The target is a pyridoxamine 5'-phosphate oxidase N-terminal domain-containing protein from unclassified Candidatus Bathyarchaeota.

Target sequence: MVKMPEELLKMVKEKHIAALATVGPDGVPNVSPKGFTYLDEETLAYVDIYSARTLENIRANPKVAIAIWDSRTVTGFQVKGTASIHGPGDPVYEEIVARYIRAHHPDGRGVPERMFVVTIRAEEVYSLRPADRGKRLA

Starting nanobody, numbered sequentially along the chain: QVQLVESGGGLVQAGGSLRLSCAASGITDLLGVVAWYRQDPGKQRALVARIYLFNRTRYDDSVKGRFTISRDNAKNTVHLQMNSLKPEDTAVYYCNAESLFEVDDYWGQGTQVTVSS

Structure prediction before any mutation:
């Protein structure tokens, strides 16, 4: 595991949405936007509501990549890591889902019927700033 | 409406201890990532200690081994135990709390810590 740069953690908090890349047993990549948060300096997480392909891919191959980008500052990061899926009864699931519902469904309306929590432990961090030419930051 | 209330500051002699508390009121959600910052006159706030979910912590080098940040989810509070206090620790200390899924963070109004020789 590696410590993510503070600038990356700030970007996750401010932008929320990042691209998640997964690959299943057929070798075909899948990319979709997810609403990320960070749990600590080594762990990202998102609540997965309806992602058949994404979850299938993670179950078959937990290696994932995340890209977050800010076009205003022309900066961004790629995080490579290992994903874990958490369901009902898991303390990680219960804690994060309770907070998710309070933030996104404060009146109790529209709560998704099926949710999972996906955590990603960071293993490699790269700069996406063009001048850095793919520099590894952690 | 989120309101953060800091307490536990005051005047203490060098070598003494203080325990700062940060509590949320007016909301039903638990505190997420919480940090203590200090502010010296004429300077920007500086990070002292941070606690993440599941009790991961980070400290500024100047306070490692002397300060301990902790979380009590039952009371929805975060504490900063400040031991072996030095005159250089004199500052206004602020609690900052981040929600896990919201952009905005919250600040308390600050509590004065004064360490005399």
């Amino acid at each position: 595991m590696v410590k993510m740069p503070e600038e990356l953690l700030k970007m996750v908090k401010e932008k929320h949405i990042a691209a998640l890349a997964t690959v299943g047993p057929d070798g075909v990549p899948n990319v979709s936007p997810k609403g990320f948060t960070y749990l600590d300096e080594e762990t990202l997480a998102y609540v997965d509501i309806y992602s058949a392909r994404t979850l299938e891919n993670i179950r078959a191959n937990p290696k994932v990549a995340i890209a977050i980008w800010d076009s205003r500052t022309v900066t961004g990061f790629q995080v490579k890591g290992t994903a874990s899926i958490h369901g009902p009864g898991d303390p990680v699931y219960e804690e994060i889902v309770a907070r998710y519902i309070r933030a996104h469904h404060p009146d109790g309306r529209g709560v998704p019927e099926r949710m999972f929590v996906v955590t990603i432990r960071a293993e490699e961090v790269y700069s996406l700033r063009p001048a850095d030419r793919g520099k590894r930051l952690a | 409406q989120v309101q953060l209330v800091e307490s536990g500051g005051g005047l203490v002699q060098a070598g003494g201890s203080l325990r700062l508390s940060c509590a949320a009121s007016g909301i039903t959600d638990l505190l997420g990532v919480v940090a203590w910052y200090r502010q010296d006159p004429g300077k920007q706030r500086a990070l002292v200690a941070r606690i993440y979910l599941f009790n991961r912590t980070r400290y500024d080098d100047s306070v490692k081994g002397r300060f301990t940040i902790s979380r009590d989810n039952a009371k929805n509070t975060v504490h900063l135990q400040m031991n072996s206090l030095k005159p250089e620790d004199t500052a206004v200390y602020y609690c900052n709390a981040e929600s896990l899924f919201e952009v905005d963070d919250y600040w308390g109004q600050g509590t004065q810590v004064t360490v005399s020789s």

Every structure here, and every gain, loss or lack of change, is computed rather than measured.

The first variant combines T28S, G32E, R50W and E98K, and the modelled interface deteriorates sharply. No reliable binding pose emerges, so only the old contacts offer clues. The binder's T28, G32 and R50 hardly reach the target, but its E98, in CDR3, forms a salt bridge with target K13 and a hydrogen bond to target Y38. A lysine there would face a like charge, a plausible source of trouble, though the four mutations cannot be judged separately. The starting design remains the current lead.

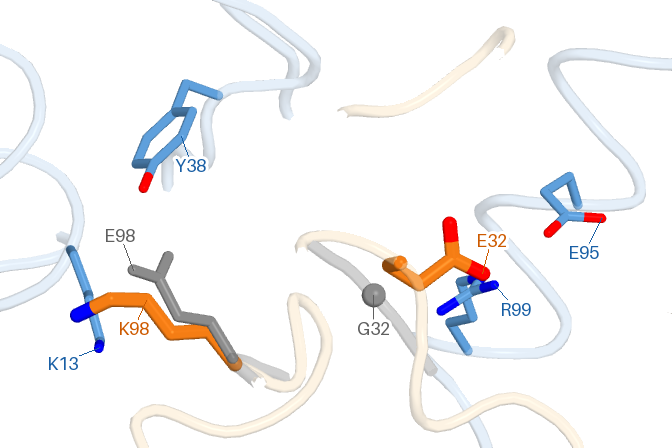
E98K and G32E near target K13, Y38, E95 and R99, with the variant laid onto the earlier pose; old side chains are gray, new ones orange and target residues blue. The close-ups each come from a single predicted structure, whose polar contacts are dashed; some don't hold up in repeat predictions, and the text doesn't count them.

With L30R, Y52K, F54Y and R56H, the predicted effect is strongly negative, and again the model cannot place the nanobody with confidence. Before the change, binder L30 rests against target R99, while in CDR2, Y52 lies along target residues Y38 to E41, F54 meets V92 and E95, and R56 forms salt bridges with D40 and E42. Histidine is mostly uncharged and would probably lose those bridges, and arginine at binder position 30 could repel target R99. The variant is dropped.

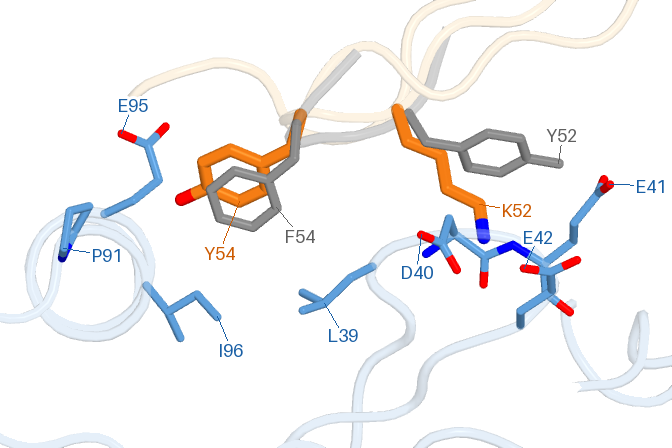
F54Y and Y52K, laid onto the earlier pose, near target L39 to E42, P91, E95 and I96.

L100F alone is predicted to bind more weakly. This CDR3 leucine hydrogen-bonds through its backbone to target T37 and packs against T37, L39, I96 and R99. Phenylalanine keeps all the same partners, so the contacts do not explain the loss. Perhaps a rigid ring fits the space less comfortably than a smaller, branched chain. Leucine stays.

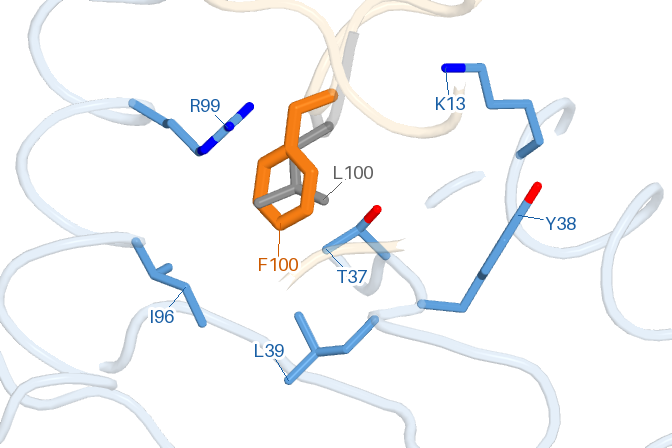
L100F among target T37, Y38, L39, I96 and R99.

The modelled interface improves with L30I, in CDR1. Leucine touches target R99 and makes a backbone hydrogen bond to it, whereas isoleucine has no consistent contact at all. The gains appear elsewhere in the binder: the backbone of D29 now bonds to target R99, L53 reaches target E95, and F54 reaches target L39. The benefit therefore seems indirect, perhaps because the loops settle differently without the leucine. This variant becomes the current lead.

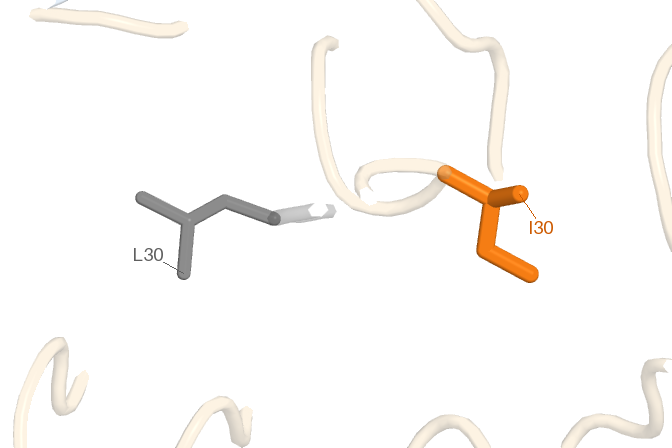
L30I, with the old binder laid onto the new pose and no target residue close enough to be drawn.

Next come Y52F, F101W and D105E, whose joint predicted effect is negative. Binder F52 keeps the tyrosine's partners, and position 105 goes from grazing target K13 to having no stable contact. Tryptophan at 101 retains the phenylalanine's packing on target T37, I96, R99, Y100 and H104, extends it to Y46, V47 and A103, and adds hydrogen bonds to H16 and I96. Meanwhile, binder L53 and F54 lose the contacts they have just gained. A richer set of contacts at one position does not guarantee a better whole, and the cause here is unresolved. The current lead is unchanged.

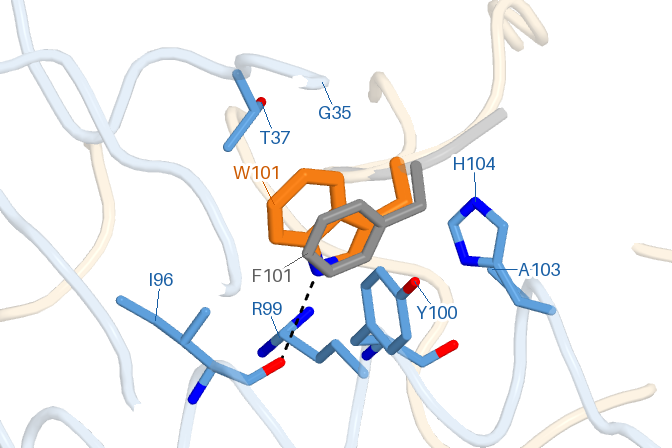
F101W with target G35, T37, I96, R99, Y100, A103 and H104.

A variant carrying D29A, L53R, R58H and E98Q is predicted to bind far more weakly and is set aside. It has no dependable pose, but in the current lead, binder D29 forms a salt bridge with target R102, R58 forms another with target E41, and E98 sits against target K13. All three lose most or all of their charge. The arginine at binder position 53 would also bring a positive charge beside target R99, where leucine packs. Any of these changes could contribute.

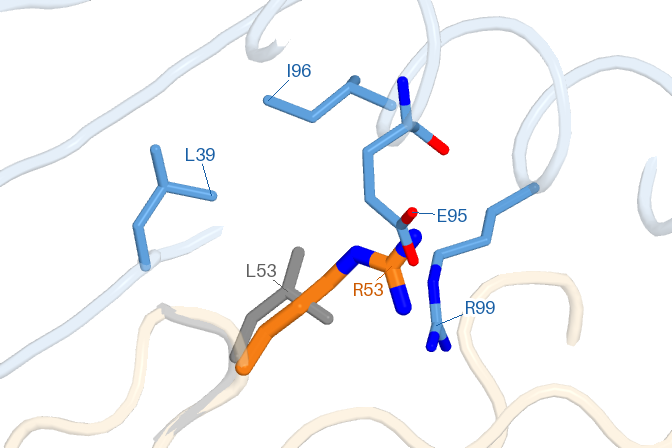
L53R, laid onto the earlier pose, near target L39, E95, I96 and R99.

When R56K, F101W and E102G are made together, the modelled interface improves. Binder K56 preserves the salt bridges to target D40 and E42. W101 again fills the phenylalanine's site, adding packing on target V47 and a backbone hydrogen bond to H16. Binder E102 only brushes target K13 and H16, but G102 hydrogen-bonds to both through its backbone, possibly because glycine lets the loop bend closer. Since F101W also appears in the earlier, unfavorable triple variant, the credit belongs to the combination. All three mutations enter the current lead.

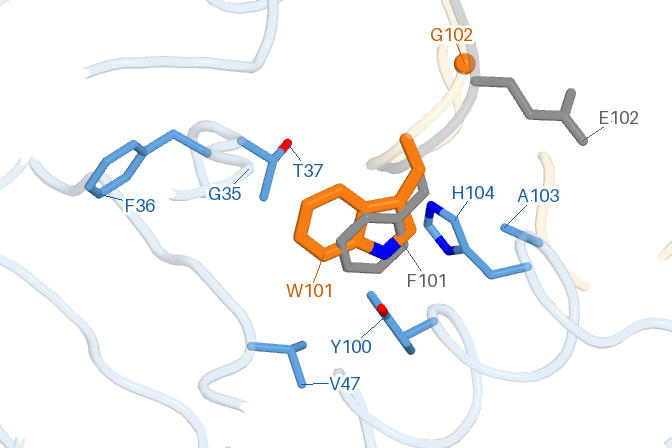
F101W and E102G with target G35, F36, T37, V47, Y100, A103 and H104.

L53G has a large negative predicted effect. The leucine packs against target E95 and R99, whose long side chains offer nonpolar surface despite their charged tips. Glycine gives this up and makes only a backbone-to-backbone hydrogen bond with target L39. Although a few contacts form elsewhere, binder F54 loses target I96 and the backbone of binder L31 loses target R99. The leucine probably both fills space and steadies its neighbors, and it is retained.

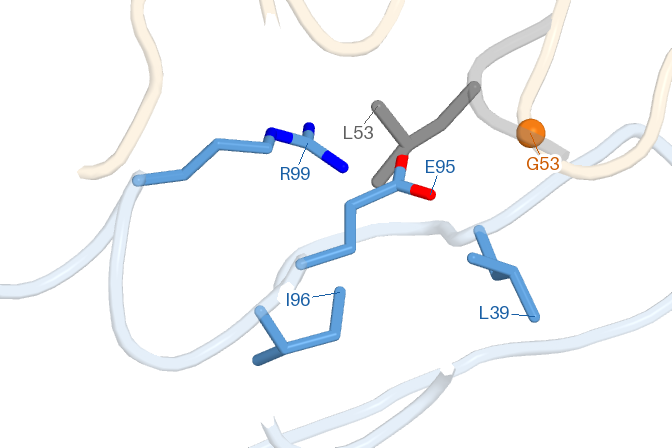
L53G beside target L39, E95, I96 and R99.

The modelled interface deteriorates markedly with G32V, G102Y and D104N. Binder position 32 scarcely meets target R99 either way, and position 104 loses only a faint contact with target K13. The clearest change is at 102, where tyrosine engages target A103 and the glycine's backbone hydrogen bonds to K13 and H16 disappear. This fits the idea that glycine helps the loop approach the target, although the other two mutations may matter too. None is kept.

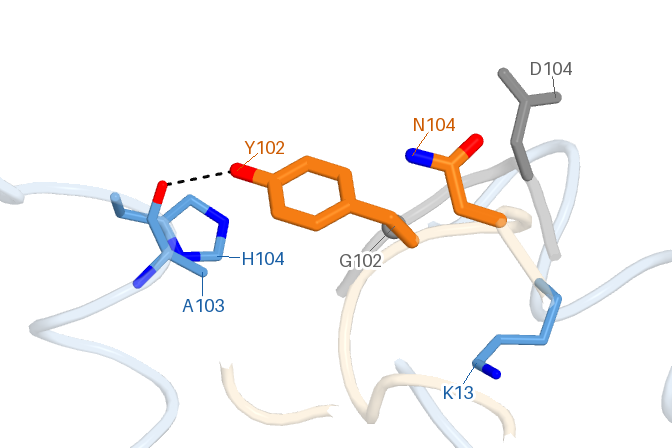
G102Y and D104N near target K13, A103 and H104.

The nanobody with L31S, L53V and L100S is predicted to bind more weakly than the current lead. Binder S31 trades a backbone hydrogen bond to target R99 for a hydrogen bond to R102. V53 still touches target R99 and engages L39, but no longer reaches E95. S100 keeps the backbone bond to target T37 and hydrogen-bonds to R99, while losing the leucine's packing on both. The new polar contacts apparently do not make up for shortening three leucines, and the variant is discarded.

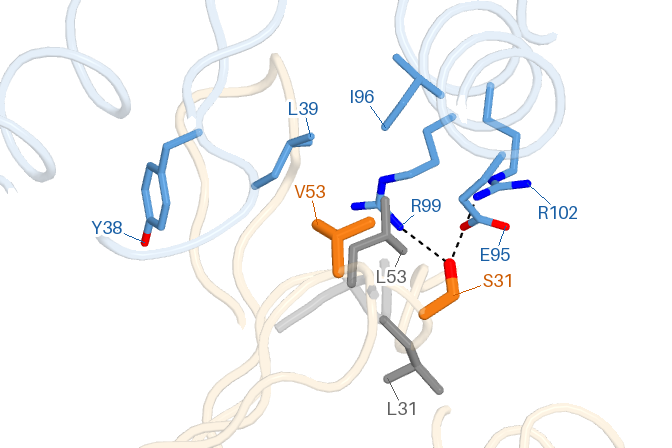
L53V and L31S with target Y38, L39, E95, I96, R99 and R102.

For F54L, the predicted effect is strongly negative. The phenylalanine spans target L39, V92, E95 and I96, a largely hydrophobic patch where a strand meets a helix. Leucine holds on to V92 and E95 but loses L39 and I96. Being hydrophobic does not seem to be enough here, and the reach and flat face of the ring probably matter. F54 stays.

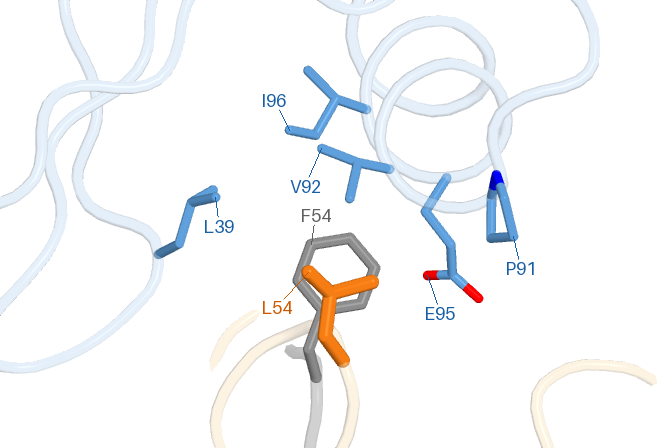
F54L against target L39, P91, V92, E95 and I96.

D29Q, Y52T and L100A together make the modelled interface deteriorate severely, leaving no trustworthy pose. They remove the binder's negative charge near target R102, the ring that covers target L39, D40 and E41, and most of the side chain that rests on target T37 and R99. Lost packing is a reasonable explanation, but it cannot be assigned to one site. The current lead stands.

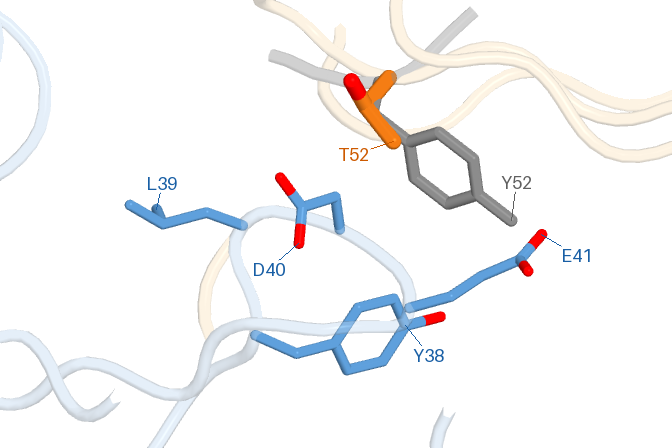
Y52T near target Y38, L39, D40 and E41.

V103A leaves predicted binding essentially unchanged. The binder's valine only skims target K13 and E14, and alanine similarly skims K13 and H16. This position seems to lie at the rim, where trimming a side chain costs little. With nothing gained, valine is kept.

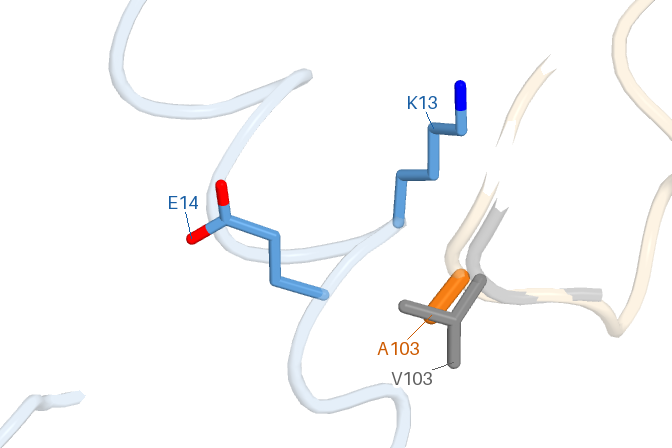
V103A beside target K13 and E14.

The variant with T28Q, L31I, V34M and Y52F is predicted to bind more tightly. Binder Q28 and M34 make no lasting contact, I31 keeps the backbone hydrogen bond to target R99, and F52 covers target L39, D40 and E41 as tyrosine does. Elsewhere, binder I30, L100 and W101 gain packing on target R102, I96 and H16 respectively, while some contacts fade, including the hydrogen bond from W101 to H16. A subtle repositioning of the loops may be responsible, but the contacts single out no mutation. All four join the current lead.

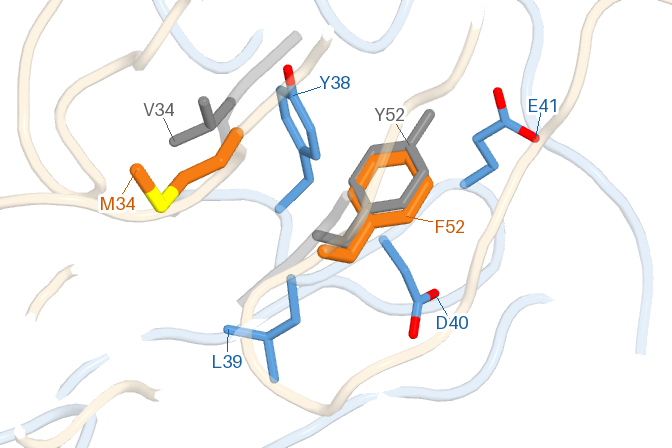
Y52F and V34M, with target Y38, L39, D40 and E41.

With D29E, F54Y and L100Y, the modelled interface deteriorates greatly, and the pose becomes uncertain. Glutamate keeps the charge that pairs with target R102, though on a longer arm. Tyrosine at binder position 54 would bring a hydroxyl to the hydrophobic patch around target V92, and at 100 it puts a ring where phenylalanine has already proved unfavorable in the model. Either could be costly, and the variant is rejected.

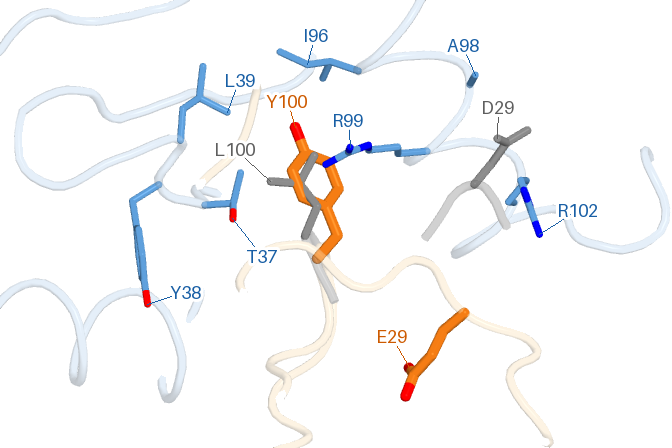
L100Y and D29E, laid onto the earlier pose, near target T37, L39, I96, R99 and R102.

The predicted effect of I30G is neutral. Binder I30 now packs against target R102, whereas glycine merely grazes R99, so that packing appears dispensable. This suggests that the earlier gain from L30I owes more to removing leucine than to anything isoleucine touches. The current lead keeps I30.

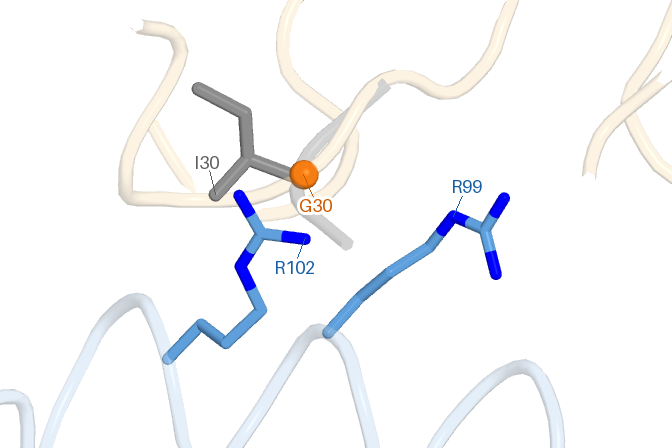
I30G near target R99 and R102.

Combining I31W, F52I, L53A and L100F gives a nanobody that is predicted to bind much more weakly and has no well-defined pose. It loses the ring over target L39 to E41, shortens a leucine that rests on target R99, and adds bulk at two other positions that contact R99. L100F and the shortening of binder L53 to glycine are each unfavorable alone, so positions 100 and 53 are likely contributors. The variant is not kept.

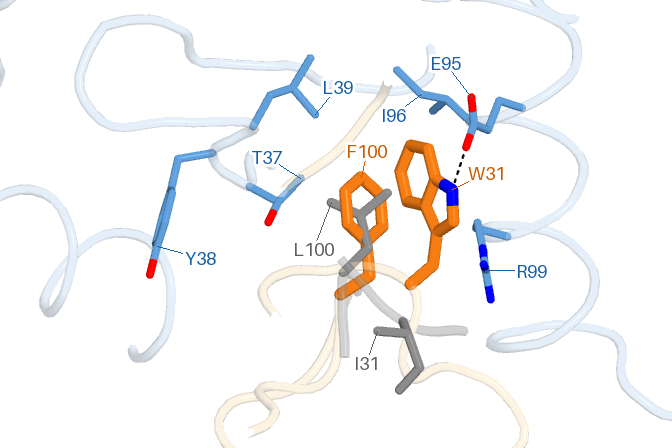
L100F and I31W, laid onto the earlier pose, near target T37, L39, E95, I96 and R99.

The best design overall carries T28Q, L30I, L31I, V34M, Y52F, R56K, F101W and E102G. It has a confidently modelled interface and is predicted to bind far more tightly than the starting nanobody.

Final sequence: QVQLVESGGGLVQAGGSLRLSCAASGIQDIIGVMAWYRQDPGKQRALVARIFLFNKTRYDDSVKGRFTISRDNAKNTVHLQMNSLKPEDTAVYYCNAESLWGVDDYWGQGTQVTVSS

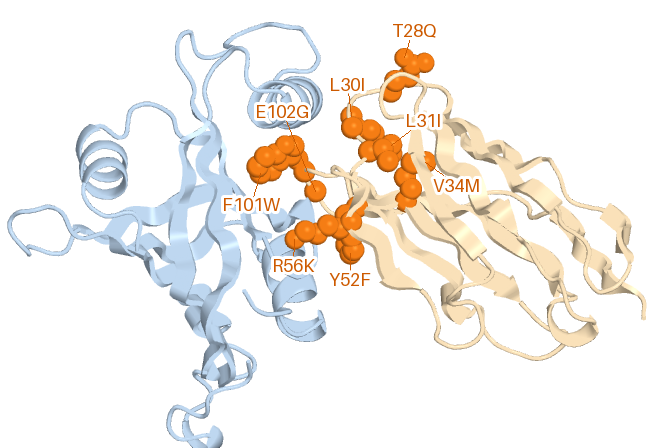
The final complex, with the target pale blue, the binder pale orange and the side chains that differ from the start as orange spheres.

The predictions favor a binder that fits closely between the target's T37 to L39 strand and its V92 to H104 helix. The firmest evidence, from single mutations, supports phenylalanine at binder position 54 and leucines at 53 and 100. The best design also has tryptophan at 101, reaching target V47, Y100 and H104, and glycine at 102, whose backbone bonds to target K13, although these are only tested alongside other changes. At binder position 52, tyrosine and phenylalanine cover much the same surface.

Around this core, the favored designs keep complementary charges: binder K56 or R56 against target D40 and E42, R50 and R58 against E41, and D29 against R102. They also keep binder E98, which hydrogen-bonds to target Y38. Variants that disturb these charges fare badly, but always carry other mutations too.

The predictions argue against stripping the side chain from binder position 53, replacing the ring at 54, or putting a ring at 100, and less directly against shrinking 100 or enlarging 102. Binder position 103 tolerates alanine, and position 30 does better with isoleucine than leucine while also accepting glycine.